The starting design was an antibody Fv modelled against small archaeal modifier protein 2 from Halobacteria.

Target: MRVTVEVVGEGAREVELPEGGDPPTYADLLRAVGLSHHEASALVDGRPVPGDAVVDGDVEAVRVLRLVKGG

Starting design: VH: EVQLVQSGAEVKKPGASVKVSCKASGYTFTSHWMHWVRQAPGQGLEWIGGIFPGDGYTYYRRKFQGRVTMTADTSTSTVYMELSSLRSEDTAVYYCARLFRSFFVDEGPRFYWGQGTLVTVSS VL: DVQVTQSPSSLSASVGDRVTITCRSSQSVDSFSPVNSLSWYLHKPGKAPQLLIYDISTRASGVPDRFSGSGSGTDFTLTISSLQPEDFATYYCLQITNPPGTFGQGTKVEIK

Predicted structure:
């Protein structure tokens, strides 16, 4: 499964998620770009999705927003 | 300077368990998969599994599921691999390794291997 | 899951020879994915594997220019343009796909 992942402010790349066995989750998508749900949120239609939600087979693009540390 | 430093050699009896540690330094520990690879005498390299320390997620090769457990301690930047129900064919040098290039996180180093830990399983 | 096959299993060559090792994967490697990559390693007994090539064709730091990688899709090649005495070793390709990894079975290069 190929999904375009845009990390807001950092760029976009296509990632390939595995399709054998269990369906990929948004946590899997975050790990594919070196992030965890502790550091970033995946957005679909502008709304956060839970990390354990399955990436639907018709999803083509996902935006990822890093959680900003107070600074 | 990325370093992966593993615990020392182990001698075990069949049926026992072994736990090998790998202490990482020089990069963002939570943003990279840590992999475990072994080489038995006269054999090629064999990937065992990996852990993502950022959330503790593990992925094991099917052959090892049920016998291997990987954990990460982010406070010490250390990964552990425990292999249970040891058999003689588990005799091997075990390596931790960072085998992947980061995409959006830390422009740190590319690929690194620990020094290896010999585990000998004998009667 | 992913199968990775190297060819040949072994070869003998003389110093100065051009050596070609191939790697075929059952799953496509794509330069788009940061976690789907193909790399080449050199391994000598008693030492940790040494990275030669990553991301199909990028030479690792300190690796001599005689080593090059190429390929796309499922077919990949490591080339040693002029074999040196220190190059006899076993060479492995490795495919990592989010996160499973698979090594090829290895190619032993012996100096004739």

Nothing here was measured; every structure and outcome is a prediction. Residues are numbered sequentially along each chain.

Heavy-chain Phe52, Asp55 and Tyr57 in CDR-H2 gathered around Arg31 on the target's helix, with Asp55 forming a salt bridge. Heavy-chain Phe103 and Phe104 in CDR-H3 lay against target Val33. In CDR-L1, light-chain Asp30 paired with target Arg2, and light-chain Asn36 hydrogen-bonded to target Glu16.

## Mutant 1

Light-chain Ser33Gly removed a CDR-L1 side chain that grazed target Glu14, Val15 and Glu16. The prediction was essentially unchanged, so the start remained the working design. Glycine still brushed Glu14, and the serine probably contributed little at this stage.

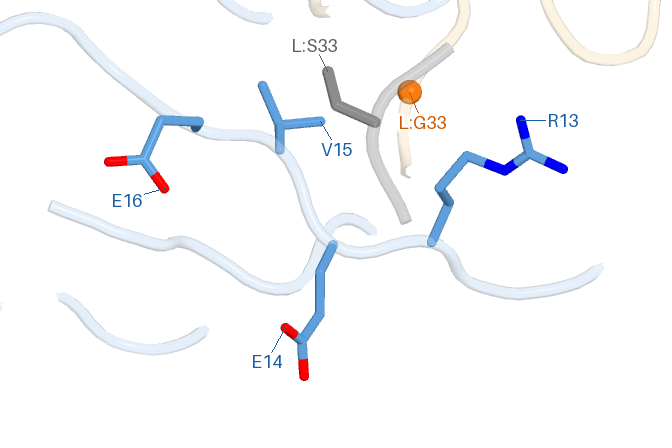
Light-chain Ser33Gly beside target Arg13 to Glu16, with the old side chain gray, the new orange and the target blue. In every panel, a dashed line is a polar contact in that particular model; a bond that most other predictions lack is treated as absent in the text.

## Mutant 2

Light-chain Pro34Leu in CDR-L1 came with Thr97Leu and Asn98Leu in CDR-L3. The proline had skimmed target Glu14 and Ala32, the asparagine had skimmed Pro18 and Ala32, and the threonine had no lasting contact.

A predicted gain made this the working design. Light-chain Leu34 rested against target Arg13 and its neighbour Val35 reached target Val15, while the CDR-L3 leucines made only glancing contacts. Closer CDR-L1 packing may have helped, but no edit was tested alone.

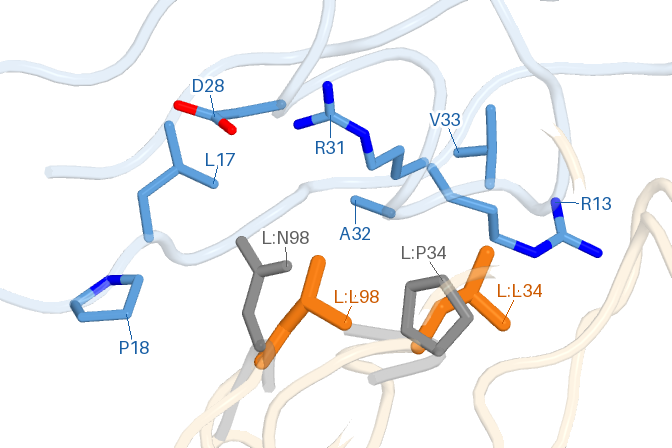
Light-chain Pro34Leu and Asn98Leu, with target Arg13, Pro18, Asp28 and Ala32.

## Mutant 3

Light-chain Phe32Ser replaced a CDR-L1 ring that had no stable partner in the working design. It brought a predicted gain and was kept. Serine lightly touched target Glu14, and light-chain Gln27 gained a hydrogen bond to the target's Leu17 backbone. A small polar residue may suit this acidic strand better than an idle ring.

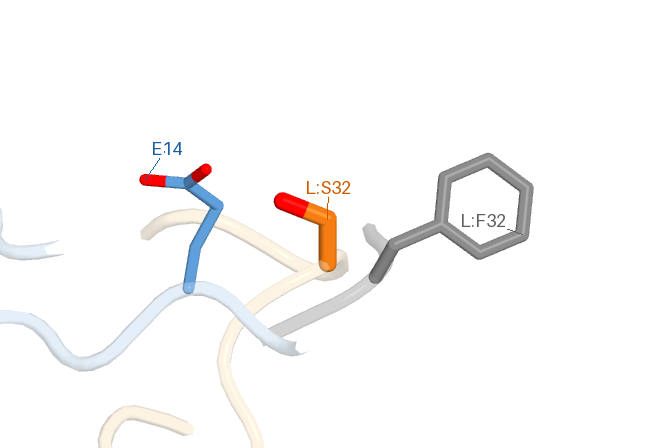
Light-chain Phe32Ser near target Glu14.

## Mutant 4

Heavy-chain Arg101Lys in CDR-H3 joined light-chain Asp30Ser in CDR-L1 and Pro99Phe in CDR-L3. Only the aspartate had held the target, pairing with Arg2 while lying near the like-charged Glu16.

The predicted loss was large. None of the new residues engaged the target, and light-chain Gln27 lost its hydrogen bonds to the target backbone. Removing the salt bridge with nothing in return plausibly contributed.

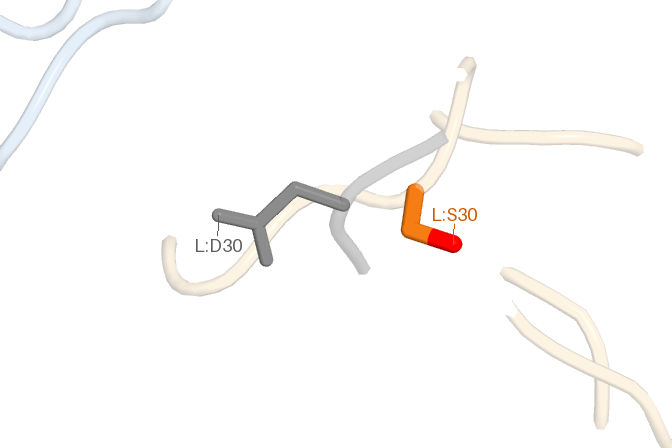
Light-chain Asp30Ser, with the old binder laid onto the new pose and no target residue close enough to draw.

## Mutant 5

Light-chain Pro99Phe was next tried alone, at a site without consistent target contact. A large predicted loss followed, and the binder could not be placed reliably. Contacts do not explain this, though proline may have supported the shape of CDR-L3 in this background.

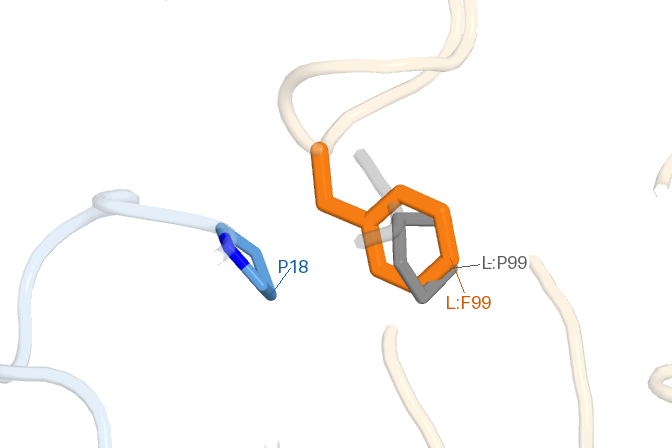
Light-chain Pro99Phe near target Pro18.

## Mutant 6

Heavy-chain Trp33Leu shrank a CDR-H1 residue that lay against target Arg31. The result was a large predicted loss, with no dependable binding pose. Tryptophan's broad face can cradle an arginine, which leucine probably could not reproduce.

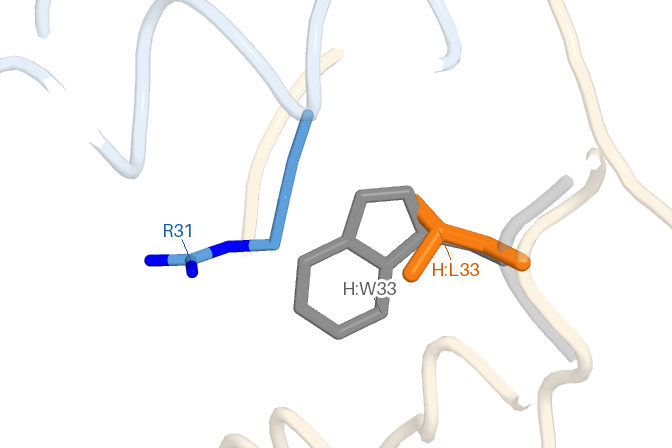
Heavy-chain Trp33Leu laid onto the earlier design's pose, with target Arg31.

## Mutant 7

Heavy-chain Tyr57Gln exchanged a CDR-H2 ring, also touching target Arg31, for a flexible amide. The mutant suffered a large predicted loss. Its placement was uncertain, so the value of an aromatic surface here is inferred from the old contact alone.

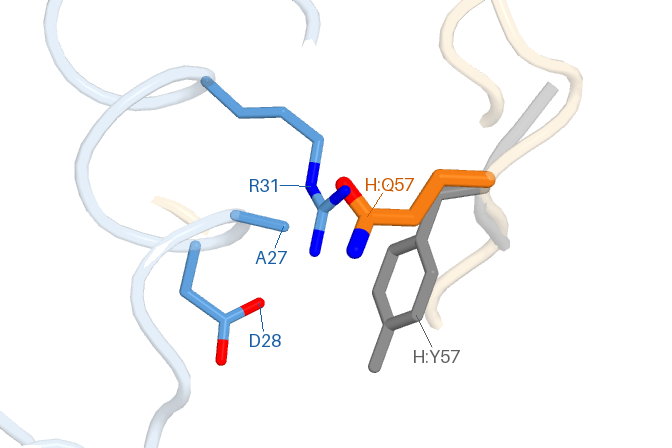
Heavy-chain Tyr57Gln laid onto the earlier design's pose, with target Ala27, Asp28 and Arg31.

## Mutant 8

Light-chain Pro100Arg changed a CDR-L3 residue with no persistent hold on the target. The predicted gain was large, and this became the working design.

Arginine found no steady partner either. Elsewhere, light-chain Leu34 gained packing with target Val15 and a backbone-to-backbone hydrogen bond with Glu14, and the backbone of heavy-chain Gly54 bonded to target Ser36. Light-chain Gln27 and Leu97 lost contacts. The benefit was probably indirect, perhaps through a resettling of the loops.

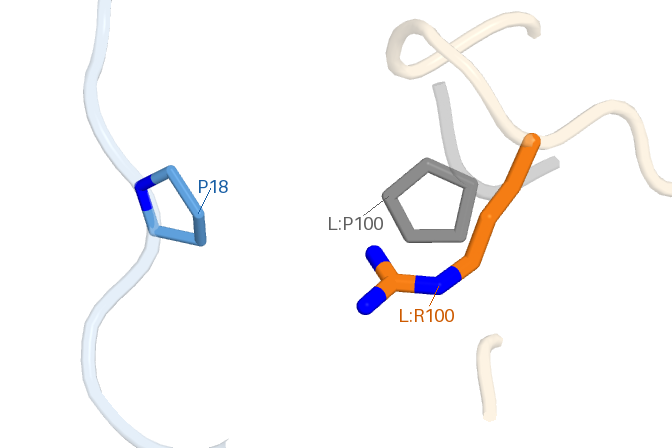
Light-chain Pro100Arg near target Pro18.

## Mutant 9

Light-chain Asp30Ser, now alone, replaced the salt-bridge partner of target Arg2. It produced a large predicted loss. Serine merely grazed target Glu14 and Glu16, apparently too little to make up for the charge pair.

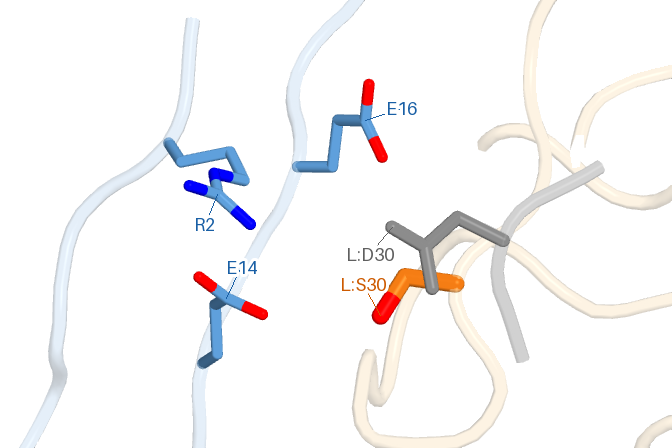
Light-chain Asp30Ser with target Arg2, Glu14 and Glu16.

## Mutant 10

Heavy-chain Phe103Met altered the CDR-H3 residue nestled against target Val7, Arg13 and Val33. This too was a large predicted loss. Methionine kept only a faint touch on Arg13, and the backbone bonds to target Ser36 and Glu14 disappeared. A flexible chain seemingly filled this largely hydrophobic patch less well than the ring.

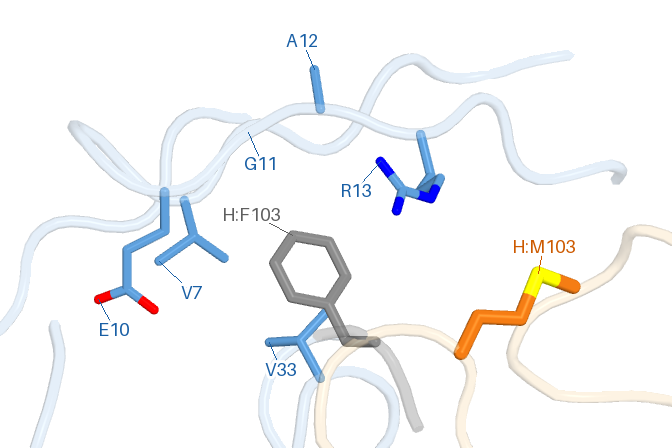
Heavy-chain Phe103Met with target Val7, Arg13 and Val33.

## Mutant 11

Heavy-chain Trp33Leu was repeated in the newer working design, where tryptophan still leaned on target Arg31. Again the predicted loss was large. Leucine made no lasting contact, the pose shifted, and hydrogen bonds to target Gly34 and Ser36 vanished, suggesting that the ring helped position the heavy chain.

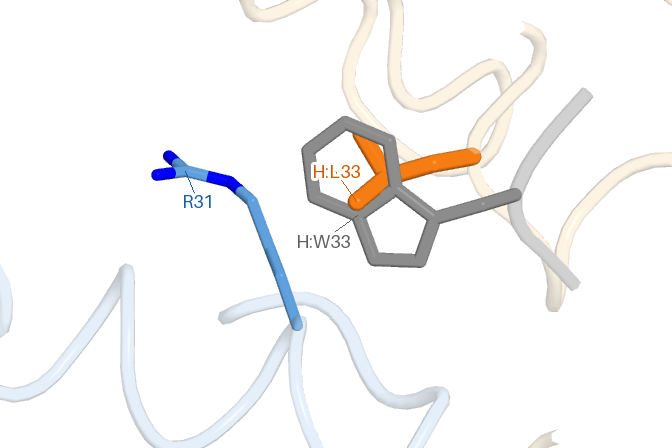
Heavy-chain Trp33Leu beside target Arg31.

## Mutant 12

Heavy-chain Val105Pro fell at a CDR-H3 position without a regular target partner. The outcome was a predicted loss. Proline added no contact, while light-chain Leu34 left target Ala32 and light-chain Asn36 lost its bond to target Glu16. A constrained backbone may have disturbed the fit from a distance.

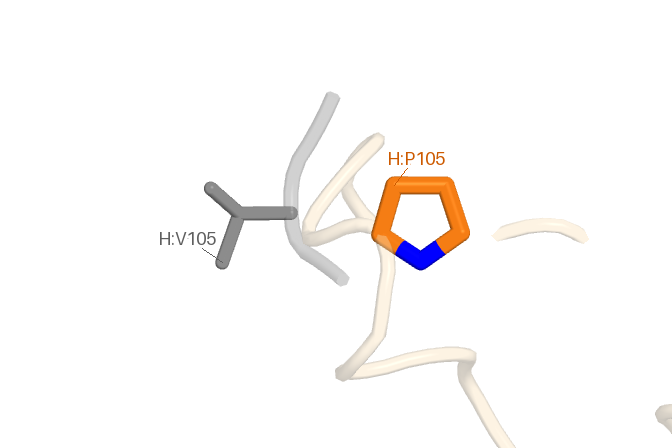
Heavy-chain Val105Pro, with the old binder laid onto the new pose and no target residue close enough to draw.

## Mutant 13

Heavy-chain Phe103Trp enlarged the ring that met target Val7, Arg13 and Val33. A large predicted loss resulted. Tryptophan lay against target Ala12 and Arg13, away from the valines, and hydrogen bonds to Glu14, Glu16 and Ser36 were lost. Together with methionine, this suggests that the site favors phenylalanine's shape over hydrophobic bulk alone.

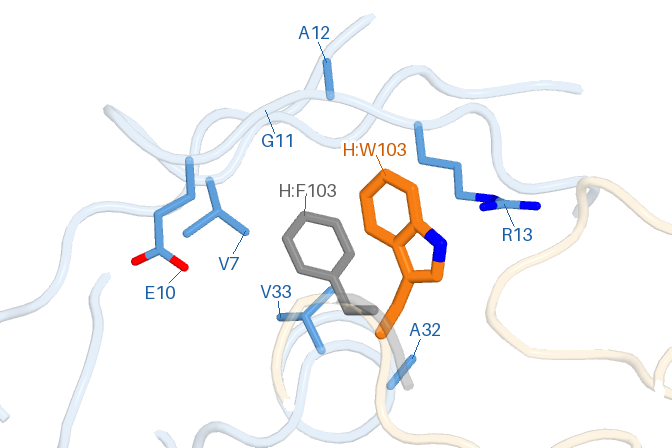
Heavy-chain Phe103Trp with target Val7, Ala12, Arg13 and Val33.

## Mutant 14

Heavy-chain Trp33Tyr and Asp55Thr accompanied light-chain Leu98Ile. The tryptophan had touched target Arg31, the aspartate had paired with Arg31 and touched Ser36, and the leucine had no stable contact.

The combination gave a large predicted loss. In a different pose, tyrosine bonded to the target's Arg31 backbone, threonine met Gly34 and Leu35, and isoleucine reached Arg31. The missing salt bridge may have mattered, but the edits' effects cannot be separated.

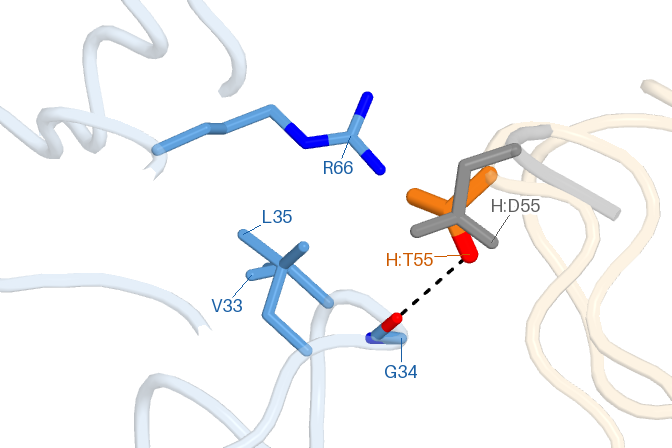
Heavy-chain Asp55Thr, the old binder laid onto the new pose, with target Val33, Gly34, Leu35 and Arg66.

## Mutant 15

Heavy-chain Phe52Leu replaced the CDR-H2 ring spanning target Arg31, Gly34 and Leu35. The predicted loss was large. The pose changed, and leucine retained Gly34 and Leu35 but missed Arg31, again pointing to that arginine as an anchor.

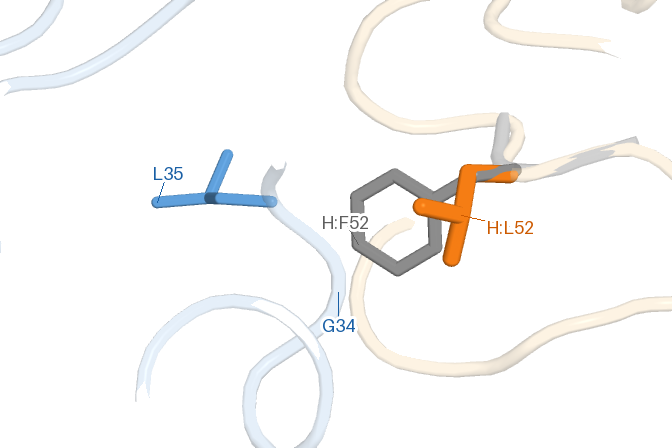
Heavy-chain Phe52Leu, the old binder laid onto the new pose, with target Gly34 and Leu35.

## Mutant 16

Heavy-chain Arg101Lys returned with light-chain Asp30Ser and Pro99Phe. In the working design, the arginine sat near the like-charged target Arg13, the aspartate paired with target Arg2, and the proline had no firm contact.

The prediction came out about level, and the edits were not kept. Lysine stayed clear of Arg13, serine hydrogen-bonded to target Glu16, and phenylalanine met target Ala32. Light-chain Leu98 also reached target Pro24 and Asp28. These changes may have offset the lost salt bridge. Only light-chain Pro100Arg distinguished this mutant from mutant 4, showing how much an outcome can depend on its background.

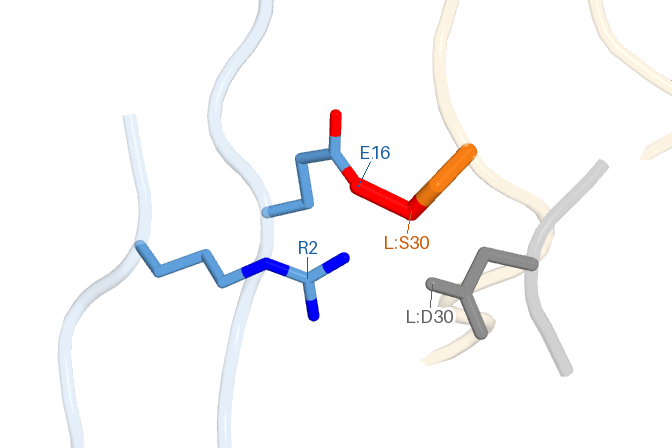
Light-chain Asp30Ser with target Arg2 and Glu16.

## What the predictions favor

The best design overall was mutant 8, a large predicted gain over the start. It carried light-chain Phe32Ser, Pro34Leu, Thr97Leu, Asn98Leu and Pro100Arg.

Final design: VH: EVQLVQSGAEVKKPGASVKVSCKASGYTFTSHWMHWVRQAPGQGLEWIGGIFPGDGYTYYRRKFQGRVTMTADTSTSTVYMELSSLRSEDTAVYYCARLFRSFFVDEGPRFYWGQGTLVTVSS VL: DVQVTQSPSSLSASVGDRVTITCRSSQSVDSSSLVNSLSWYLHKPGKAPQLLIYDISTRASGVPDRFSGSGSGTDFTLTISSLQPEDFATYYCLQILLPRGTFGQGTKVEIK

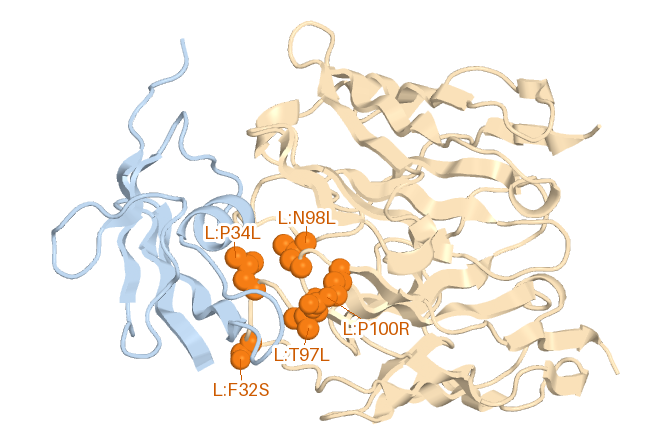
The final complex, target pale blue and binder pale orange, with side chains that differ from the start as orange spheres.

The predictions favor surrounding target Arg31 with aromatic heavy-chain Trp33, Phe52 and Tyr57, plus acidic Asp55. At heavy-chain 103, they prefer phenylalanine against target Val7 and Val33.

Along the target's strands, they favor small polar light-chain Ser32, hydrophobic Leu34 and Val35, and hydrogen-bonding Asn36, although the last three were never tested individually. Light-chain Asp30 is worth keeping opposite target Arg2 unless other contacts compensate. Arginine is preferred to proline at light-chain 100, despite lacking a direct partner.

They argue against replacing the rings around target Arg31 with non-aromatic side chains, against methionine or tryptophan at heavy-chain 103, and against proline at heavy-chain 105. Even positions without target contacts, such as light-chain Pro99, need checking in each new background before they are changed.